The target is an addiction module toxin of the HicA family.

Target sequence: MPKLPQVKARELVKVVLRLGFTFRDQSGSHAIYMHPDGRRTTIPIHPAQVIGIGLLTKIIKRDLRVGRDEFIKLLKD

Starting minibinder sequence: SKLAKKYKKKIKKAKKTIKDPKAFLRFAMKLIKQFMKEGPYSEDELVDLLDEFFDGMSEDDADELADFVDQLQ

A model of the two together, with the target as the first chain:
Amino acid sequence: MPKLPQVKARELVKVVLRLGFTFRDQSGSHAIYMHPDGRRTTIPIHPAQVIGIGLLTKIIKRDLRVGRDEFIKLLKD
Amino acid sequence: SKLAKKYKKKIKKAKKTIKDPKAFLRFAMKLIKQFMKEGPYSEDELVDLLDEFFDGMSEDDADELADFVDQLQ
Repeated sequence: MPKLPQVKARELVKVVLRLGFTFRDQSGSHAIYMHPDGRRTTIPIHPAQVIGIGLLTKIIKRDLRVGRDEFIKLLKD
Repeated sequence: SKLAKKYKKKIKKAKKTIKDPKAFLRFAMKLIKQFMKEGPYSEDELVDLLDEFFDGMSEDDADELADFVDQLQ
């Protein structure tokens, strides 16, 4: 199984936009993204910031609700 | 791995027996810390254990656990 790569905030933003999320607001150091189906996620605004494995796992599992394989595919595209 | 399977079993038991959300969060933090110290483990194994915890937590508790794990890294 391919290893989950190191993911920067800018890369995570690209994935959520491809999933159909849109930027909605900024709260301090974080940007809020929302999907028409009601999903919401919050991503650090500094584009070069590496997203820690704890936060990344939470975002993928709870916010995006996609499989790890689908997430990795979207990262590479 | 045998270590990851052992810990996943502990999580599933705790989900049935620990009803207080704050006690469950404290258990999650302690157990993830023990898993990471006992190692070795793959990132996939750590993610699998975190997924078990995140499945039932409030948003605030999940954020707190995520922060805790990232501080250990």

All structures and binding outcomes here are computed predictions, not measurements.

## Step 1: Leu50

Problem: Binder Leu50, in helix 3, rests against target Thr57. Choose one label for p.Leu50Tyr: beneficial, detrimental, or neutral.

Solution: Detrimental, with a large predicted loss against the starting design, which remains the running best. No reliable binding arrangement emerges. The space beside Thr57 may be too tight for an aromatic ring.

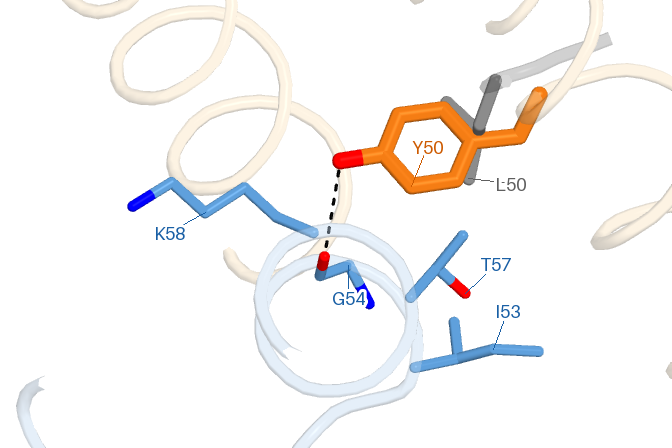
The p.Leu50Tyr swap, with the old side chain gray, the new one orange, and target Ile53, Gly54, Thr57 and Lys58 blue. In every panel, a dashed line is a polar contact in that particular model; only those that persist from model to model count as bonds in the text.

## Step 2: Asp70

Problem: Binder Asp70, in helix 4, touches target Gly52 and Gly54 and hydrogen-bonds to the backbone of target Ile53, Gly54 and Leu55. True or false: p.Asp70Asn strengthens binding.

Solution: False; predicted binding gets far weaker, and the binder cannot be placed with confidence. Backbone NH groups at the start of a helix suit a carboxylate, and a neutral amide is probably a poor substitute.

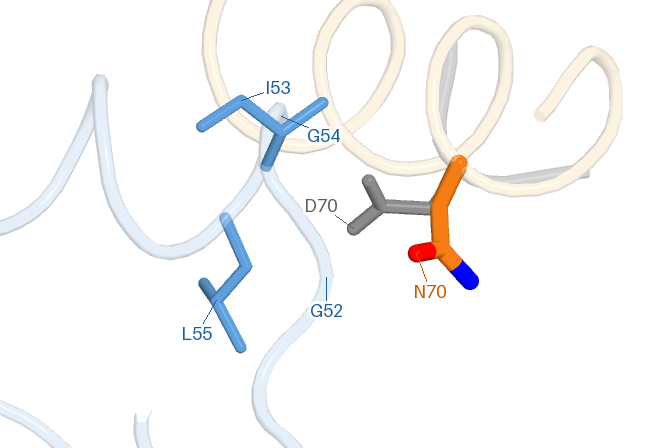
The p.Asp70Asn variant overlaid on the earlier pose, beside target Gly52, Ile53, Gly54 and Leu55.

## Step 3: Met57

Problem: Binder Met57, in a loop, hydrogen-bonds through its backbone to target Arg62. Does p.Met57Tyr hurt binding?

Solution: Yes, it hurts predicted binding. Tyr57 only grazes Arg62, and binder Glu59 loses its salt bridges to target Lys58 and Arg62. New contacts, from binder Asp51 to target Arg68 and binder Phe54 to target Lys61, do not compensate. The ring may shift the loop.

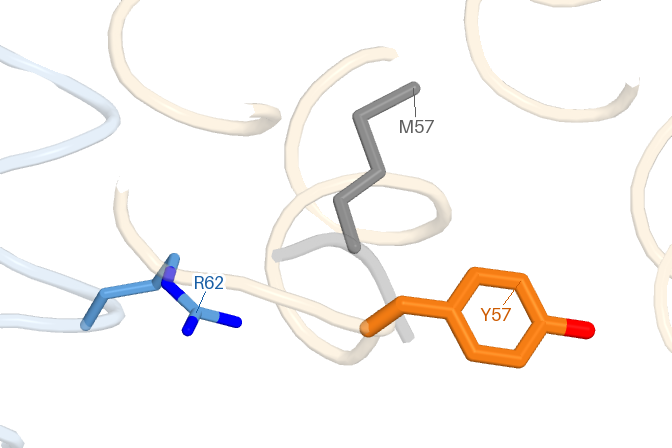
The p.Met57Tyr swap beside target Arg62.

## Step 4: Gln73

Problem: Gln73, the binder's last residue, lies against target Ile53. What would you expect from p.Gln73Phe?

Solution: Expect roughly unchanged binding, so the swap is not kept. Phe73 also meets Ile53, while binder Val47 loses contact with target Arg68. A chain end may be too mobile to profit from a more hydrophobic group.

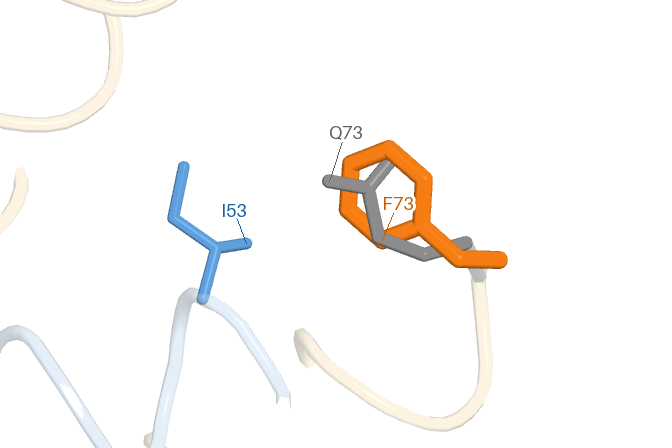
The p.Gln73Phe swap beside target Ile53.

## Step 5: Val47

Problem: Binder Val47, in helix 3, contacts target Ile53 and Arg68. Is p.Val47Glu tolerated without loss of affinity?

Solution: Yes, with predicted affinity about the same, and the running best stands. Glu47 touches target Thr57 and forms a salt bridge with Arg68, while binder Leu46 and Ala62 gain contacts with target Ile53 and Lys58, respectively. However, binder Asp48 loses its Arg68 bridge, and binder Phe54 its packing against target Arg62. Gains and losses plausibly cancel.

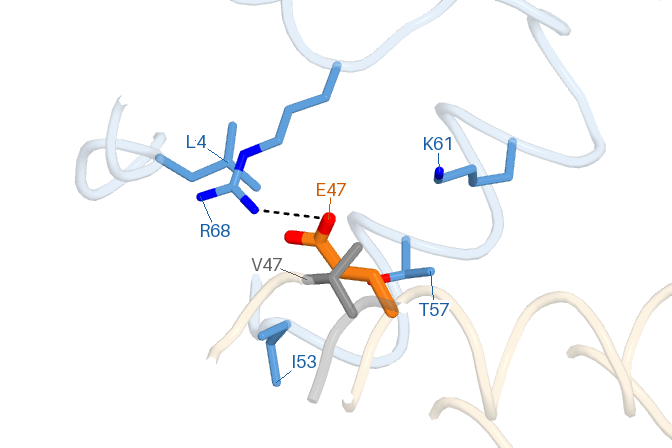
The p.Val47Glu swap among target Leu4, Ile53, Thr57, Lys61 and Arg68.

## Step 6: Ala66

Problem: Binder Ala66, in helix 4, sits against target Gly54. Rate p.Ala66Lys: helps, hurts, or neutral?

Solution: Hurts, and badly, in the prediction, which yields no dependable complex. Glycine lets a partner helix approach closely, probably leaving too little room for lysine.

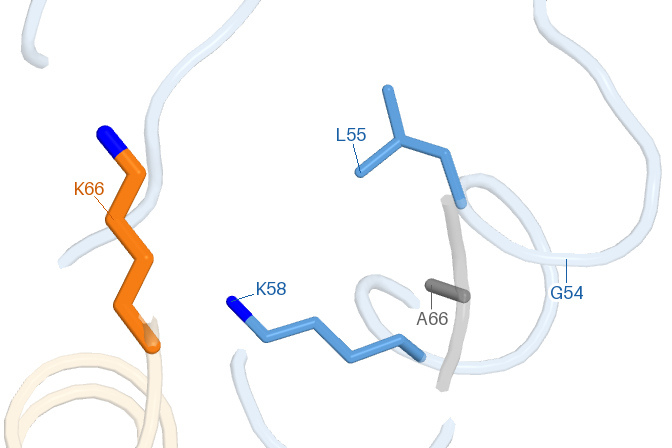
The p.Ala66Lys variant overlaid on the earlier pose, beside target Gly54, Leu55 and Lys58.

## Step 7: Ala66

Problem: The running best still has Ala66 against target Gly54. Is p.Ala66Leu beneficial, detrimental, or neutral?

Solution: Detrimental, with far weaker predicted binding and again no trustworthy placement. Charged and hydrophobic replacements fare alike, which suggests that size is the obstacle.

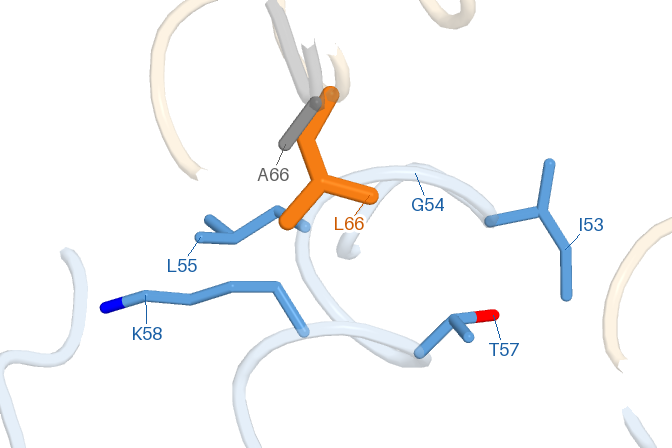
The p.Ala66Leu variant overlaid on the earlier pose, beside target Ile53, Gly54, Leu55, Thr57 and Lys58.

## Step 8: Ser58

Problem: Binder Ser58, in the loop before helix 4, only brushes target Arg62. True or false: p.Ser58Glu strengthens binding.

Solution: True, predicted binding improves, and the swap joins the running best. Glu58 still hardly reaches Arg62, although binder Asp51 gains a salt bridge to target Arg68. Extra negative charge may suit this lysine- and arginine-rich surface, but Glu58's own contacts do not explain the gain.

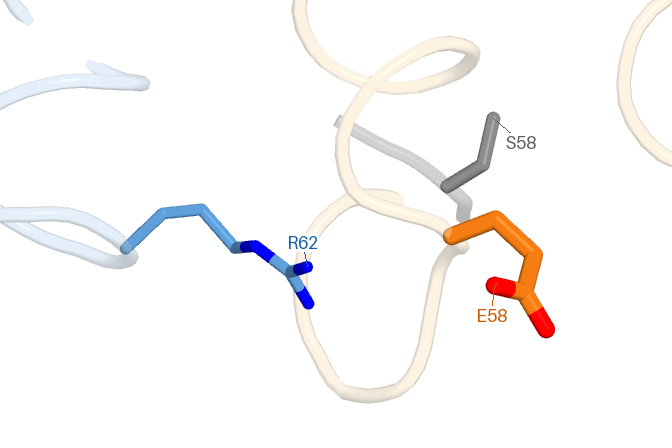
The p.Ser58Glu swap beside target Arg62.

## Step 9: Asp51

Problem: Binder Asp51, in helix 3, now forms a salt bridge with target Arg68. Does p.Asp51Ser hurt binding?

Solution: No, computed binding is essentially unchanged, and Asp51 stays. Ser51 rests against target Lys61, binder Ala62 gains contact with target Arg62, and binder Val47 loses contact with Arg68. The bridge seems dispensable, so it is a doubtful explanation for the previous gain.

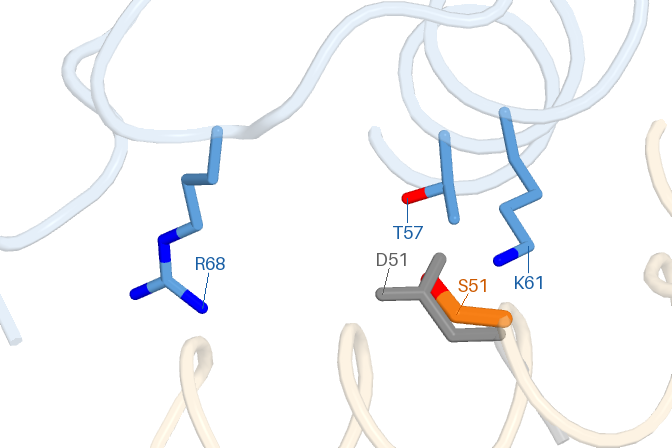
The p.Asp51Ser swap among target Thr57, Lys61 and Arg68.

## Step 10: Glu43

Problem: Binder Glu43, in helix 3, makes only glancing contact with target Leu4. What would you expect from p.Glu43Leu?

Solution: Expect stronger binding, probably; this variant becomes the running best. Leu43 settles against target Ile53. The likely benefit is a hydrophobic contact in place of a charged side chain that does little at the interface.

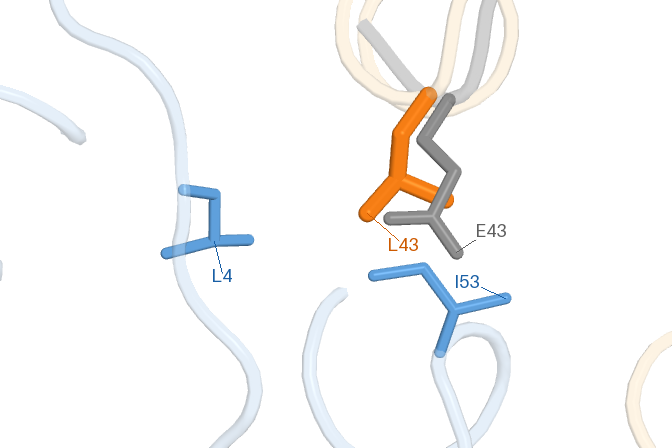
The p.Glu43Leu swap beside target Leu4 and Ile53.

## Step 11: Val69

Problem: Binder Val69, in helix 4, touches target Gly54. Is p.Val69Ile tolerated without loss of affinity?

Solution: Yes, modelled affinity is about the same, and Val69 is retained. Ile69 makes the same Gly54 contact, so there appears to be room for one more carbon but no reward for it.

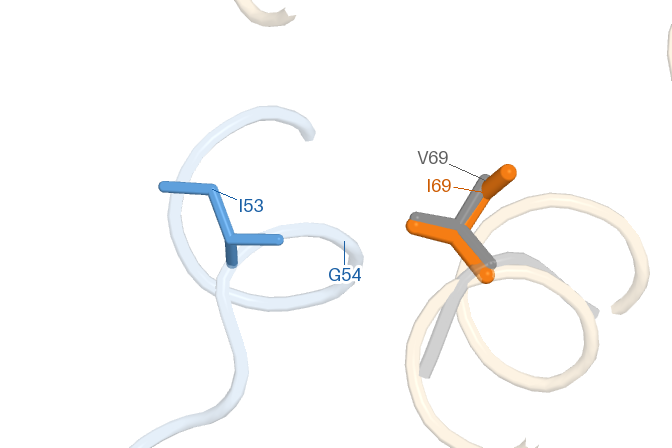
The p.Val69Ile swap beside target Ile53 and Gly54.

## Step 12: Val47

Problem: Binder Val47 still lies against target Ile53 and Arg68. Rate p.Val47Ala: helps, hurts, or neutral?

Solution: Helps, according to the prediction, and the swap is carried forward. Ala47 only skims target Leu4, Ile53, Thr57 and Arg68, and binder Asp44 loses its salt bridge to Arg68, so the contacts do not account for the gain. Alanine's strong preference for helices may contribute.

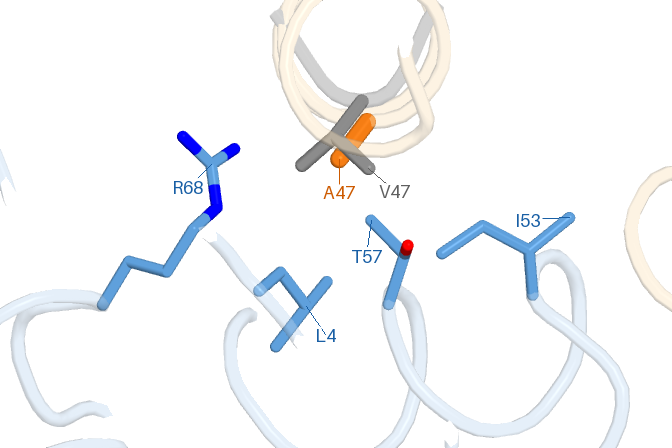
The p.Val47Ala swap among target Leu4, Ile53, Thr57 and Arg68.

## Step 13: Glu59

Problem: Binder Glu59, in helix 4, forms salt bridges with target Lys58 and Arg62 but also lies near target Asp63. Choose one label for p.Glu59Gln: beneficial, detrimental, or neutral.

Solution: Neutral, as computed, so the running best stands. Gln59 scarcely contacts those three residues, and binder Ala62 loses its packing against Arg62. Relief from Asp63's like charge may offset the lost attraction.

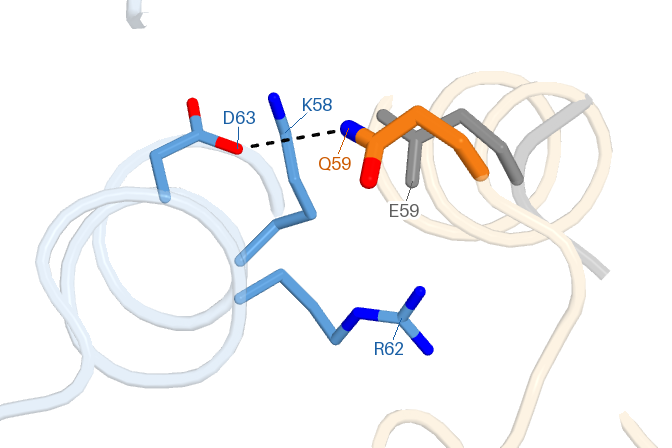
The p.Glu59Gln swap among target Lys58, Arg62 and Asp63.

## Step 14: Asp70

Problem: Binder Asp70 still touches target Gly52 and Gly54 and hydrogen-bonds to the target backbone from Ile53 to Leu55. True or false: p.Asp70Phe strengthens binding.

Solution: False; predicted binding gets far weaker. Phe70 merely grazes Gly52, the hydrogen bonds vanish, and binder Gln73 loses contact with target Ile53. Together with the asparagine result, this suggests that the carboxylate itself matters.

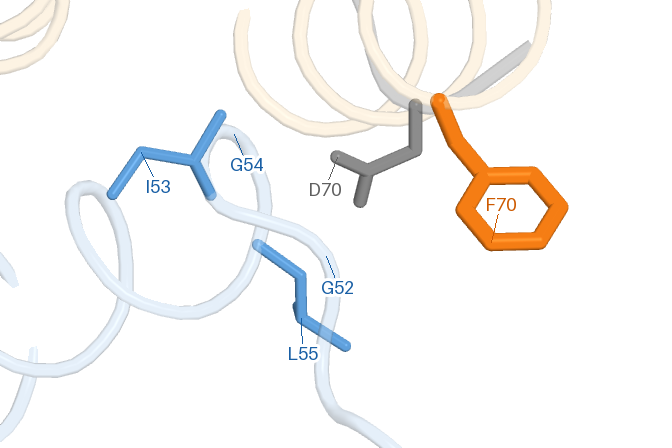
The p.Asp70Phe swap beside target Gly52, Ile53, Gly54 and Leu55.

## Step 15: Ala62

Problem: Binder Ala62, in helix 4, nestles against target Lys58 and Arg62. Does p.Ala62Gly hurt binding?

Solution: Yes, it hurts modelled binding. Gly62 keeps only a marginal contact with Arg62, and binder Glu59 loses both salt bridges, along with its proximity to target Asp63. Removing the methyl group probably costs packing and loosens the helix.

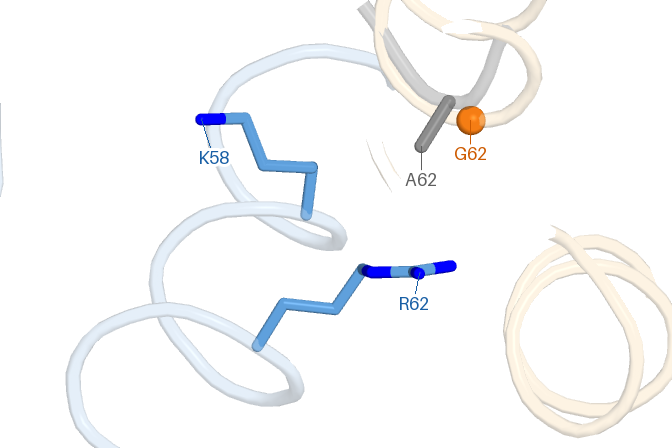
The p.Ala62Gly swap beside target Lys58 and Arg62.

## Step 16: Asp48

Problem: Binder Asp48, in helix 3, forms a salt bridge with target Arg68. What would you expect from p.Asp48His?

Solution: Expect weaker binding, most likely, so Asp48 stays. His48 touches and hydrogen-bonds to Arg68, while binder Asp44 loses contact with target Lys3. A mostly neutral ring apparently cannot replace the charge pairing.

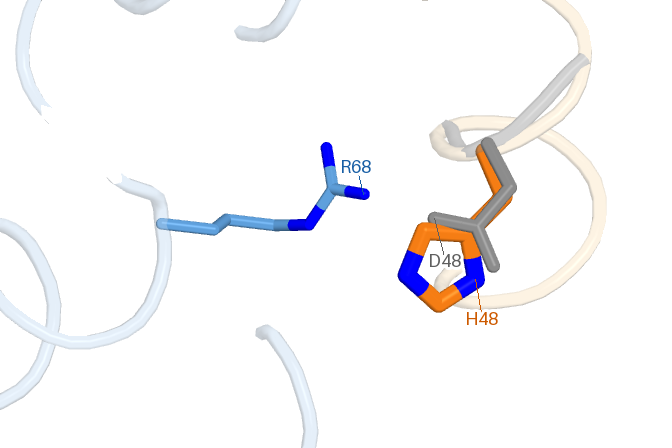
The p.Asp48His swap beside target Arg68.

## What the predictions favor

The overall best carries p.Glu43Leu+p.Val47Ala+p.Ser58Glu. It is predicted to bind far better than the start, with a confidently modelled interface.

Final sequence: SKLAKKYKKKIKKAKKTIKDPKAFLRFAMKLIKQFMKEGPYSLDELADLLDEFFDGMEEDDADELADFVDQLQ

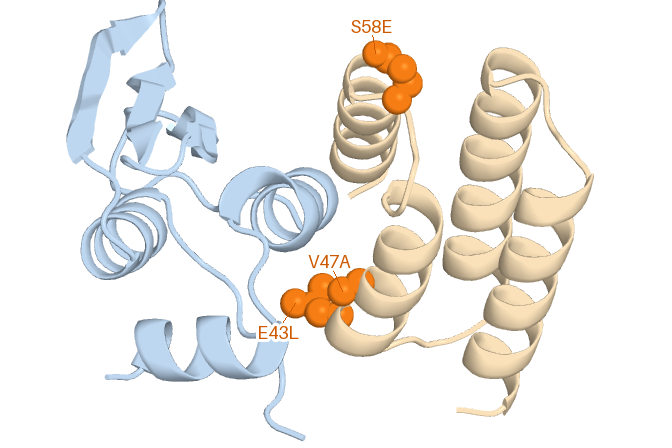
The final complex, with the target pale blue, the binder pale orange, and side chains that differ from the start as orange spheres.

Above all, the predictions favor a close fit around the target helix that begins at Ile53. Binder Asp70 offers a carboxylate to its backbone, small binder Ala66 faces target Gly54, and aliphatic binder Leu50 meets target Thr57. Nearby, leucine is favored at binder position 43, against target Ile53, and alanine at position 47.

Toward the target's basic residues, the predictions favor binder Asp48 paired with target Arg68, binder Ala62 against target Lys58 and Arg62, and Met57 and Glu58 in the binder's loop. Binder positions 51, 59, 69 and 73 each accept the one alternative tried, without gain.

The binder changes to avoid, by these predictions, are losing the carboxylate at 70 or 48, adding bulk at 66, placing tyrosine at 50 or 57, and placing glycine at 62.